# Fitting a minibinder to ribosomal protein bL25

The surface covered by this binder combines a patch of β-strands, the loops beside it and a short, positively charged helix. It belongs to the L25 domain of bL25, a large ribosomal subunit protein from Actinomycetota. All structures and outcomes here are model predictions, so experiments might show different binding effects.

Target sequence: MALFKLVAQERSEFGKGAARRARREGLVPAVVYGQGGVASHVAVDAHELQLALRDAKGIIEISVAGKTLSCAAKDVQRDYIRNSVKHVDLVVLTPAEVSARSAS

Starting binder, a helical protein of 65 residues: SRERRLRAILHAYITGSDAFERLAQTLTEEEAREVVELARREHGEPVARSFRRAAREVFEARRRQ

Folding the sequences together gives this model.
């Protein structure tokens, strides 16, 4: 089981233009669910994300604003013409889920 | 379903999908208010406020057509 450590930046702008600017800078917009309360909105490095997504059982560790979250990818939107990820939904894993993935 | 469509519209906005403007054309004013509440509940006030402004622009553009 592989652990993929990604550095994330908080997103403060939304909509088509903001997302396109992030992608042009080599980032992928992401929504992080499962922290309790409202979802978090971040942008992650596109190349590191692509590598992480090759492992369906991989744990994606997101570091943003001094916090570290262990996540799994849930919904991946791809641009099949450019072979790139346009957006990803990340779900925070429970400690039990992390343990289960680490053991395999 | 109607809820699934509204969630898809919000998701298109948040993800910056090219489809947002086309999907948003299908919103009624009541539905736009529902999406704002959904955004506030699941994504927070800043996202809800941002969506509300975007939806208002879609409605204003409709009136000019």
């Amino acid at each position: 089981m592989a652990l993929f450590k990604l550095v994330a930046q908080e997103r403060s702008e939304f909509g088509k233009g903001a997302a396109r600017r992030a992608r042009r800078e080599g980032l992928v917009p992401a929504v992080v669910y499962g922290q309790g309360g409202v979802a978090s909105h971040v942008a992650v490095d596109a190349h590191e994300l692509q590598l992480a997504l090759r492992d369906a059982k991989g744990i994606i560790e997101i570091s943003v604003a001094g916090k570290t979250l262990s996540c799994a990818a849930k919904d991946v939107q791809r641009d099949y013409i450019r072979n790139s990820v346009k957006h990803v939904d990340l779900v925070v894993l429970t400690p039990a889920e992390v343990s289960a993935r680490s053991a395999s | 379903s109607r809820e699934r469509r509204l969630r898809a519209i919000l998701h298109a906005y948040i993800t910056g999908s090219d489809a947002f403007e086309r999907l948003a054309q299908t919103l009624t004013e009541e539905e736009a208010r529902e999406v704002v509440e959904l955004a506030r509940r699941e994504h927070g006030e800043p996202v809800a406020r941002s969506f509300r402004r975007a939806a208002r622009e879609v409605f204003e553009a409709r009136r000019r057509q």

At the outset, the binder's helix 1 runs from the target's loop at R11, F14 and G15 to its strand residues H87 and D89. The binder's D18 and E21 form salt bridges with R20 and K16 on the target's helix. Binder helix 3 meets the target's Y33, A39 and H41, while helix 4 rests against the target's F14.

Each design makes one substitution in the template, meaning the best binder so far, and is compared with it.

## Helices 1 and 4 at the target's F14 loop

Y13E replaces a tyrosine in binder helix 1 that lies against the target's F14 and G15. The Y13E variant is predicted to engage the target more strongly than the starting template does.

The backbone of E13 now forms a hydrogen bond with the backbone of the target's G15. Helix 4 also gains contacts, with the binder's V47 reaching the target's H41 and the binder's S50 meeting the target's F14. Since the new bond does not use the glutamate side chain, the benefit may come from removing a bulky ring and letting the backbones approach. Y13E enters the template.

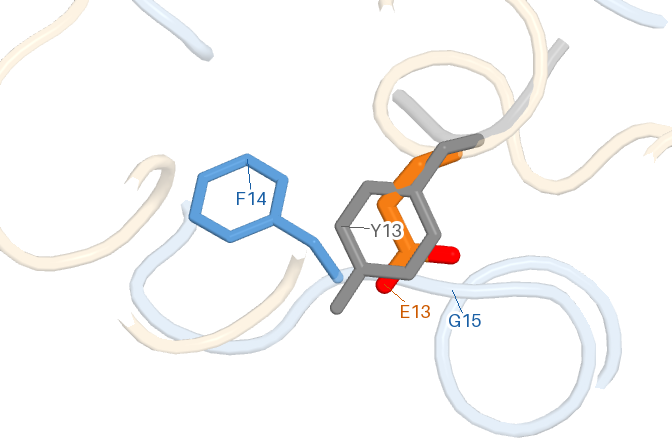
Y13E beside the target's F14 and G15, with the old side chain in gray, the new one in orange and target residues in blue. In every panel, a dashed line is a polar contact in that particular model; the text follows the consensus of the predictions, so the two can differ.

S50N changes the helix 4 serine that now touches the target's F14. The predicted takeaway for S50N is that binding deteriorates.

N50 still touches that ring, but the backbone hydrogen bond between the binder's E13 and the target's G15 disappears. The larger amide probably holds the loop away from helix 1, so a substitution in one helix can cost a contact in another. The template keeps S50.

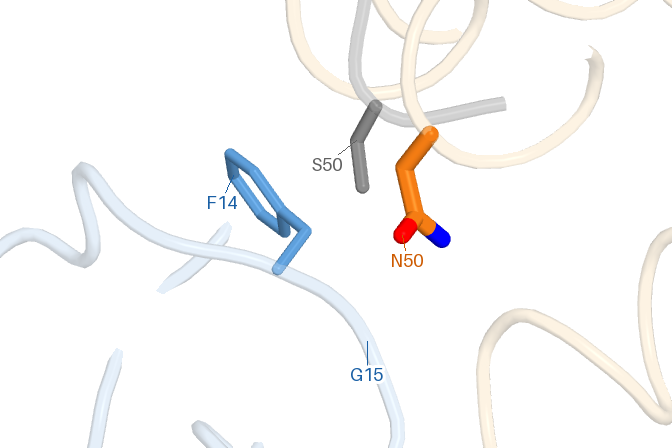
S50N with the target's F14 and G15.

## Helix 1 along the target's strands

I14Y replaces a helix 1 isoleucine whose backbone hydrogen-bonds to the target's R11. In the prediction, this change seems to help a great deal.

Y14 keeps the backbone bond and adds side-chain contact with V31 and H41 on the target's strands. A long, flat ring can cover surface beyond the reach of isoleucine, which likely explains the gain. It comes despite losses elsewhere: the binder's H11 gives up its hydrogen bond to the target's D89, and the binder's H43 leaves the target's Y33. I14Y joins Y13E in the template.

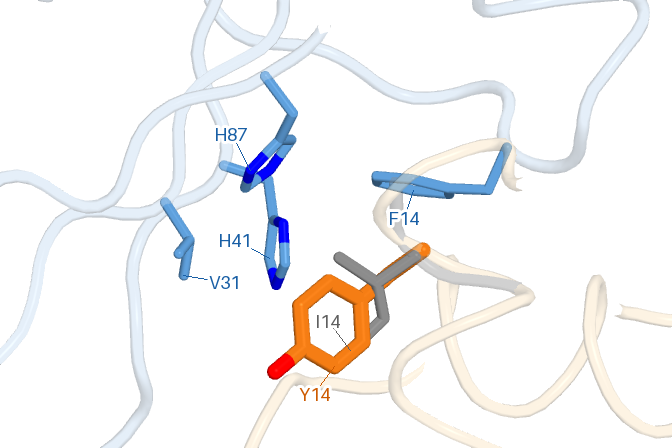
I14Y among the target's F14, V31, H41 and H87.

H11K changes a helix 1 histidine that, in this template, only grazes the target's D75 and Q77. The computed verdict is that H11K strengthens binding.

K11 forms salt bridges with the target's D75 and D89. Histidine is fairly short and mostly uncharged at neutral pH, whereas lysine carries a positive charge on a long, flexible arm that suits these neighboring carboxylates. That pairing apparently outweighs a loss in helix 4, where S50 drops both its contact with the target's F14 and a hydrogen bond it had been making to that residue's backbone. The template now carries Y13E, I14Y and H11K.

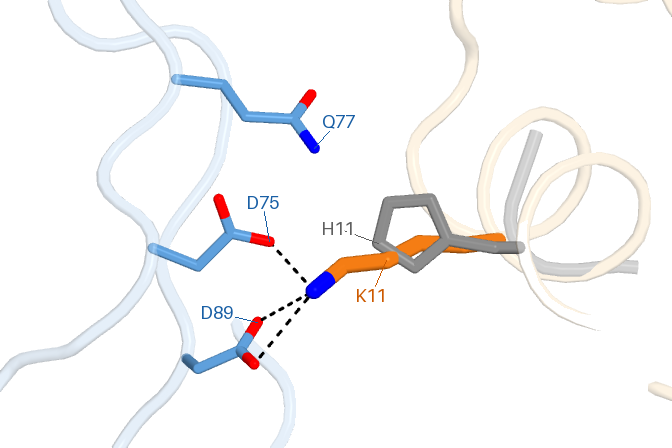
H11K with the target's D75, Q77 and D89.

K11M puts methionine in place of the lysine that bridges the target's D75 and D89. For K11M, the model expects binding to fall sharply.

The variant cannot be placed on the target with confidence, so there are no reliable contacts to examine. Methionine has much of lysine's reach and none of its charge, and a nonpolar chain would be a poor partner for aspartates. K11 stays.

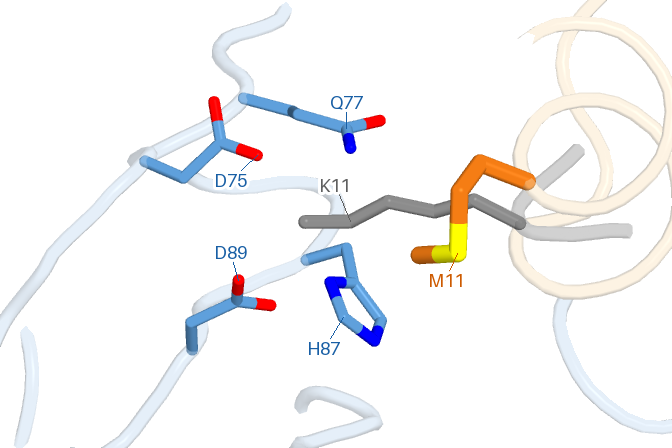
K11M with the target's D75, Q77, H87 and D89.

Y14H exchanges one ring for another where the binder's tyrosine contacts the target's V31 and H41 and bonds to R11 through its backbone. The prediction flags Y14H for a large possible loss of affinity.

H14 retains contact with the target's H41 but loses both V31 and the bond to R11. The binder's S50 returns to the target's F14 without making up the difference. Being aromatic appears insufficient here, as the smaller, more polar imidazole fails to span the patch. The template retains Y14.

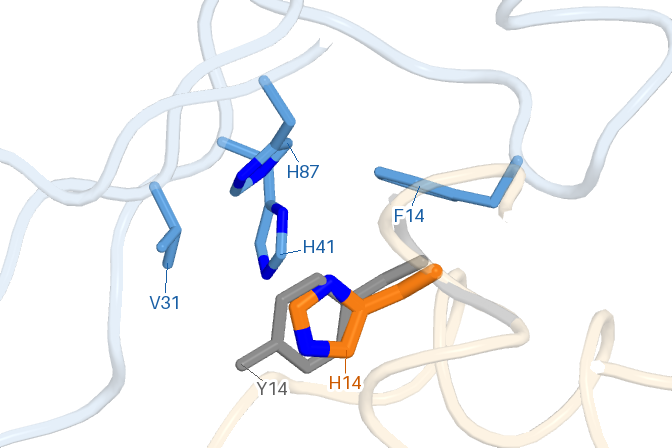
Y14H among the target's F14, V31, H41 and H87.

K11N swaps the lysine paired with the target's D75 and D89 for a short, neutral amide. The K11N variant is expected to engage the target less strongly than the template does.

N11 only brushes the target's Q77 and the salt bridges are gone, although the binder's S50 regains contact with the target's F14. The penalty is milder than with methionine, perhaps because a polar group is easier to accommodate beside acids. Taken together, histidine, methionine and asparagine suggest that this position benefits from a positive charge with enough reach. Lysine remains in place.

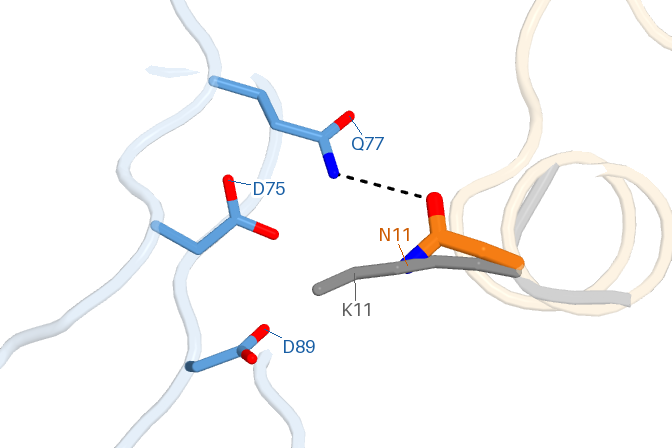
K11N with the target's D75, Q77 and D89.

T15H replaces a helix 1 threonine that rests against the target's H87 and hydrogen-bonds through its backbone to the target's R23. The modelled result for T15H is that binding deteriorates badly.

H15 keeps both interactions, so the contacts do not explain the drop. The ring may fit awkwardly in a space suited to threonine, but that is conjecture. T15 is retained.

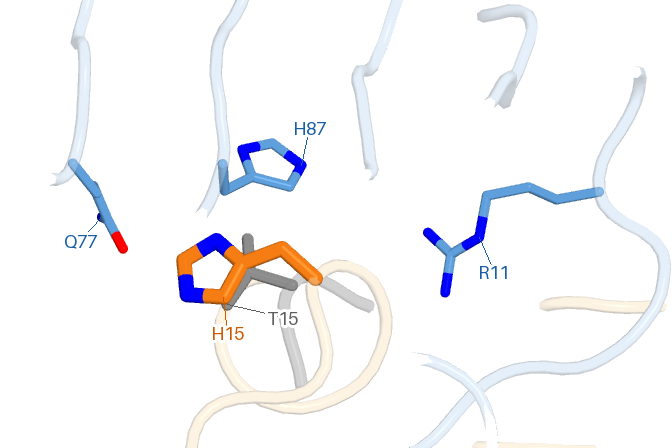
T15H with the target's R11, Q77 and H87.

## Around the target's H41 and V38

H43Y changes a histidine in binder helix 3 that lies against the target's H41 and hydrogen-bonds to it. As modelled, the change seems to hurt severely.

No dependable bound arrangement emerges for this variant. One possibility is that tyrosine is too large here, since the binder's Y14 and V47 already gather around the same target histidine. The template keeps H43.

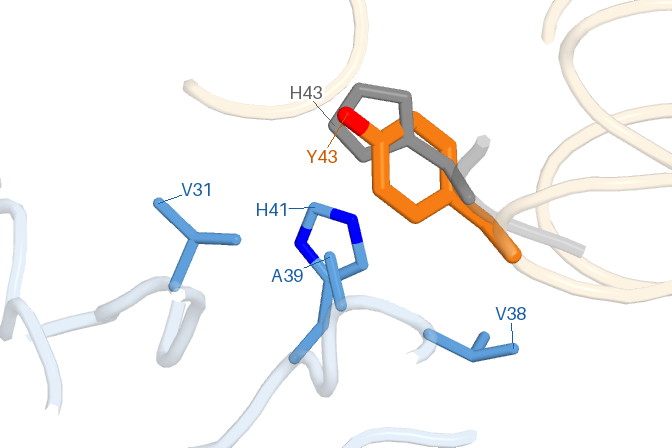
H43Y with the target's V31, V38, A39 and H41.

Y14L puts leucine in place of the binder tyrosine that covers the target's V31 and H41 and makes a backbone bond to R11. The calculation suggests that Y14L weakens binding greatly.

Like histidine, leucine touches the target's H41 while losing V31 and the bond to R11. Hydrophobicity alone therefore seems insufficient too. Of the residues tried here, only tyrosine reaches the target's V31, which points to its length and shape as the useful features. Y14 stays.

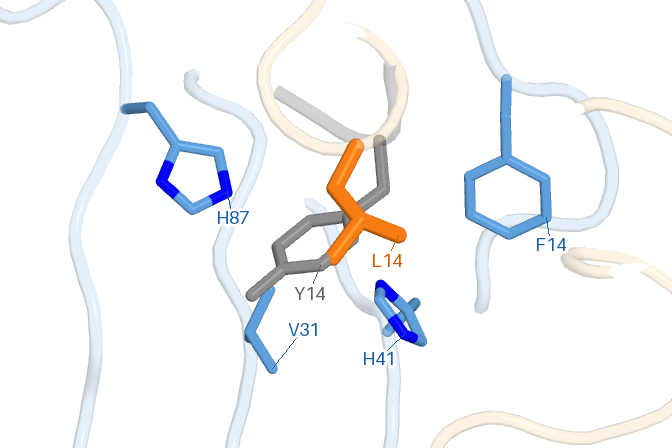
Y14L among the target's F14, V31, H41 and H87.

R41K alters an arginine in binder helix 3 that makes only glancing contact with the target's V38. For R41K, the model expects binding to hold about level.

The binder's K41 is just as loosely associated with that valine. Both side chains are long and positive, and neither has a close partner on the target, so there is probably little to gain or lose. The template keeps R41.

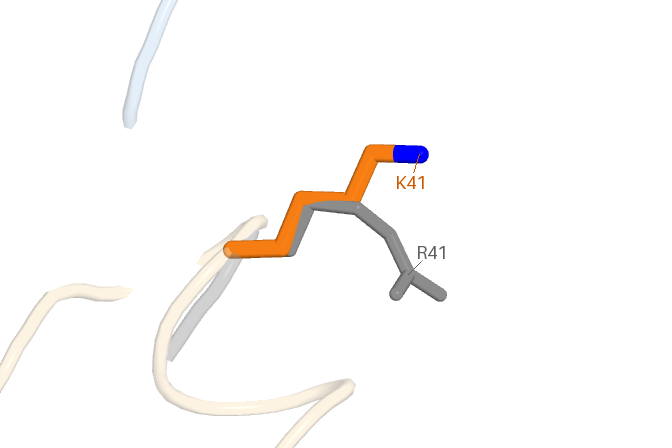
Close-up of R41K in the binder, with no target residue near enough to be drawn.

## The target's F14 loop and the adjoining helix

S50P replaces the helix 4 serine, which in the current template sits at the fringe of the target's F14 and G15. The prediction for S50P signals a possible steep loss of affinity.

P50 presses against the target's F14, and the backbone bond from the binder's E13 to the target's G15 is lost, as with asparagine. Proline also lacks the backbone NH that sustains a helix, so distortion of helix 4 could add to the penalty. S50 remains.

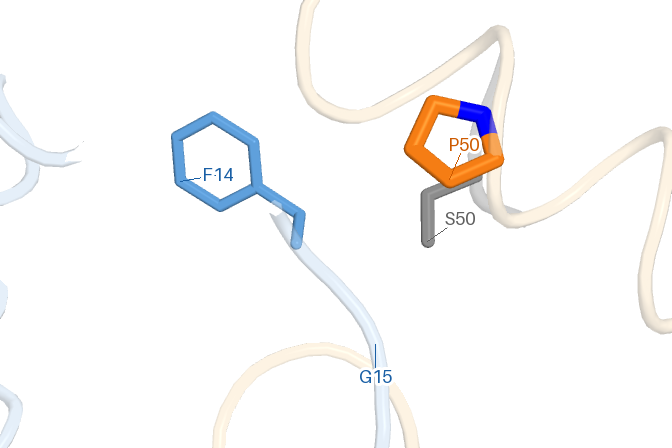
S50P with the target's F14 and G15.

E21D shortens a glutamate in binder helix 2 that forms a salt bridge with the target's K16. The E21D variant is predicted to engage the target about as strongly as the template does.

D21 preserves the salt bridge, and the binder's S50 picks up contact with the target's F14. The flexible target lysine can presumably adjust to either length of acid. With no clear advantage to the swap, E21 stays.

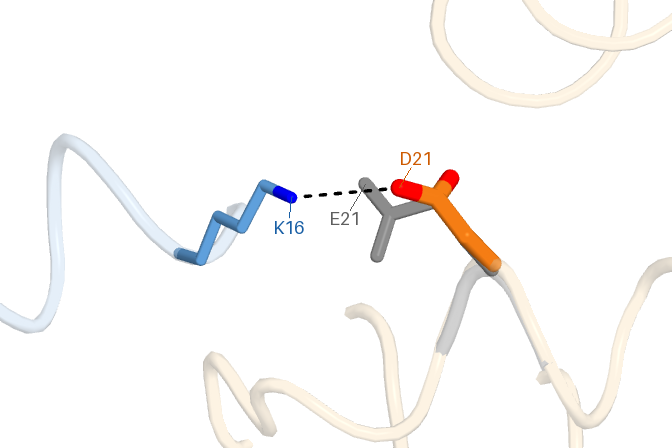
E21D with the target's K16.

E13D shortens the binder glutamate whose backbone bonds to the target's G15. The computed takeaway for E13D is that binding holds roughly steady.

D13 makes the same backbone bond, as might be expected of an interaction that needs no side-chain atoms. The binder's S50 gains contact with the target's F14 and a hydrogen bond to its backbone, without a clear benefit. The template keeps E13.

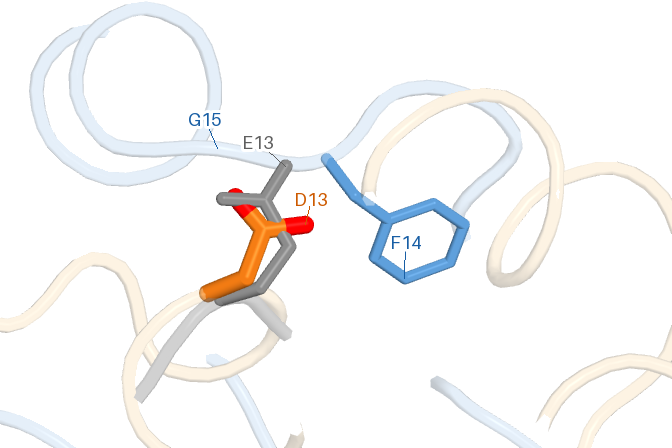
E13D with the target's F14 and G15.

S50I places a branched hydrocarbon where the binder's serine lightly brushes the target's F14 and G15. In the model, this change seems to hurt considerably.

I50 does lie against the target's F14, but the binder's E13 loses its bond to the target's G15, and the binder's V47 loses the target's H41. Asparagine, proline and isoleucine differ in chemistry, yet all are larger than serine and all disrupt the same backbone bond. Limited room is the simplest inference. S50 is retained.

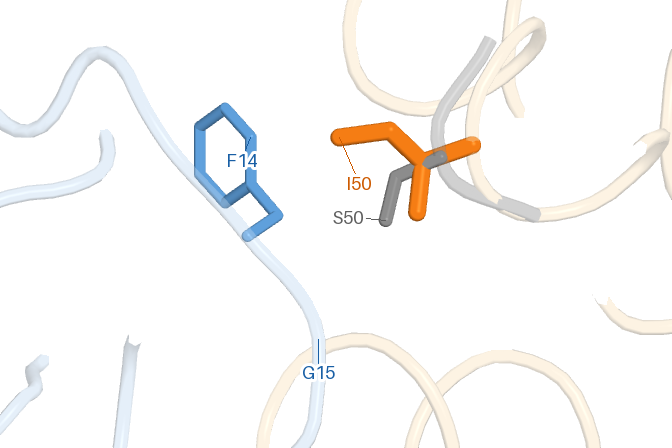
S50I with the target's F14 and G15.

H43S removes the ring from the binder histidine that contacts and hydrogen-bonds to the target's H41. The model's estimate is that H43S leaves binding essentially unchanged.

S43 keeps both kinds of interaction, and the binder's S50 comes into contact with the target's F14. A small polar residue apparently does the job, which supports the idea that tyrosine's difficulty here is its bulk. H43 stays in the template.

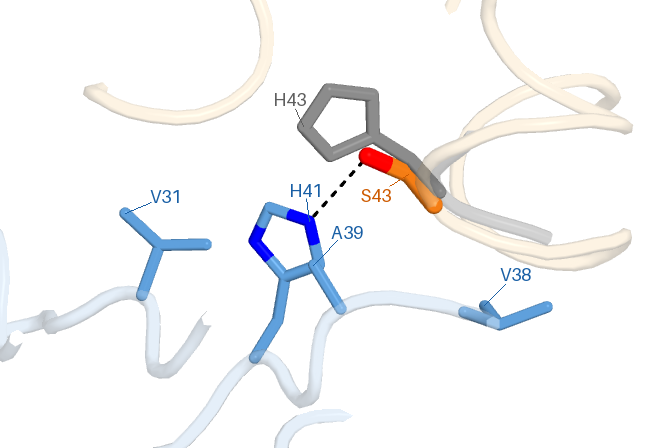
H43S with the target's V31, V38, A39 and H41.

E13N removes the negative charge from the binder residue whose backbone bonds to the target's G15. For E13N, the model expects binding to stay much the same.

The backbone bond persists, and the binder's S50 again touches the target's F14 and hydrogen-bonds to its backbone. Because glutamate, aspartate and asparagine perform alike, charge seems unimportant at position 13. The earlier gain more likely comes from removing tyrosine. E13 remains.

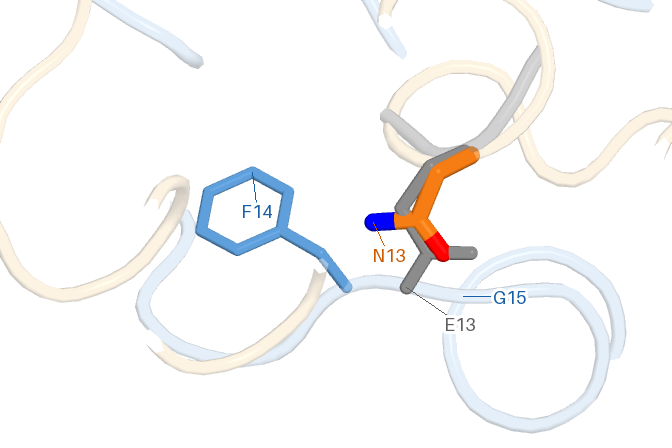
E13N with the target's F14 and G15.

G16W puts tryptophan in the loop after binder helix 1, where glycine skims the target's G15, K16, A19 and R23. The prediction flags G16W for a possible major loss of affinity.

The model finds no convincing way to seat this variant. Glycine can adopt backbone angles that other residues resist, and it takes up very little room beside the target's helix. Tryptophan could spoil either property, and this design cannot distinguish between them. The template keeps G16.

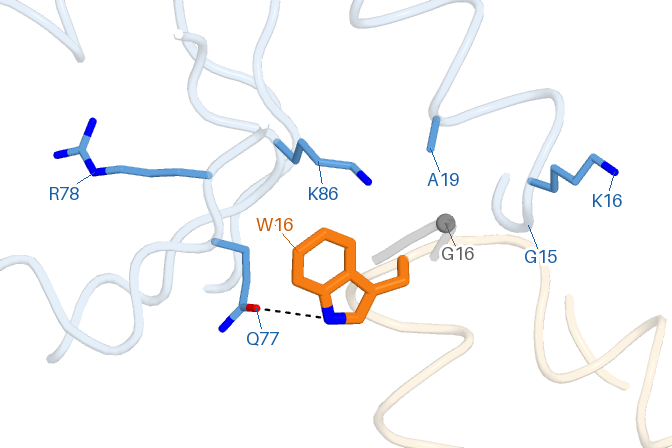
G16W with the target's G15, K16, A19, Q77, R78 and K86.

## The interface as a whole

The best design combines H11K, Y13E and I14Y, all in helix 1. It is predicted to bind far better than the starting binder, and its interface is modelled with confidence.

Final binder: SRERRLRAILKAEYTGSDAFERLAQTLTEEEAREVVELARREHGEPVARSFRRAAREVFEARRRQ

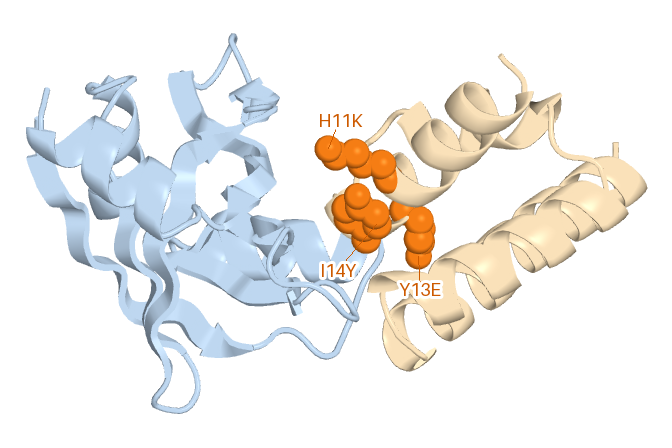
The whole final complex, with the target in pale blue, the binder in pale orange and the side chains that differ from the start as orange spheres.

The predictions favor a binder with lysine at position 11, pairing with the target's D75 and D89, and tyrosine at position 14, spanning the target's V31 and H41. Neutral replacements for the lysine and smaller replacements for the tyrosine all fare worse. Backbone hydrogen bonds secure the same helix, linking binder positions 13, 14 and 15 to the target's G15, R11 and R23, respectively. Position 13 does best with a modest polar side chain, charged or not.

Around this core, the favored design keeps acids at binder positions 18 and 21 facing the target's R20 and K16, with either acid serving at 21. Histidine or serine at binder position 43 meets the target's H41, while position 41 accepts arginine or lysine. The binder's E42 bonds backbone to backbone with the target's A39, and its P46 and V47 cover the target's F14. These last three positions, like 18, are untested by substitution.

The main thing to avoid, according to the predictions, is added bulk where the binder appears to fit closely. Keep threonine at 15, glycine at 16 and serine at 50, and keep tyrosine out of 13 and 43. Extra contact with the target's F14 is a poor trade if it costs the backbone bond to G15.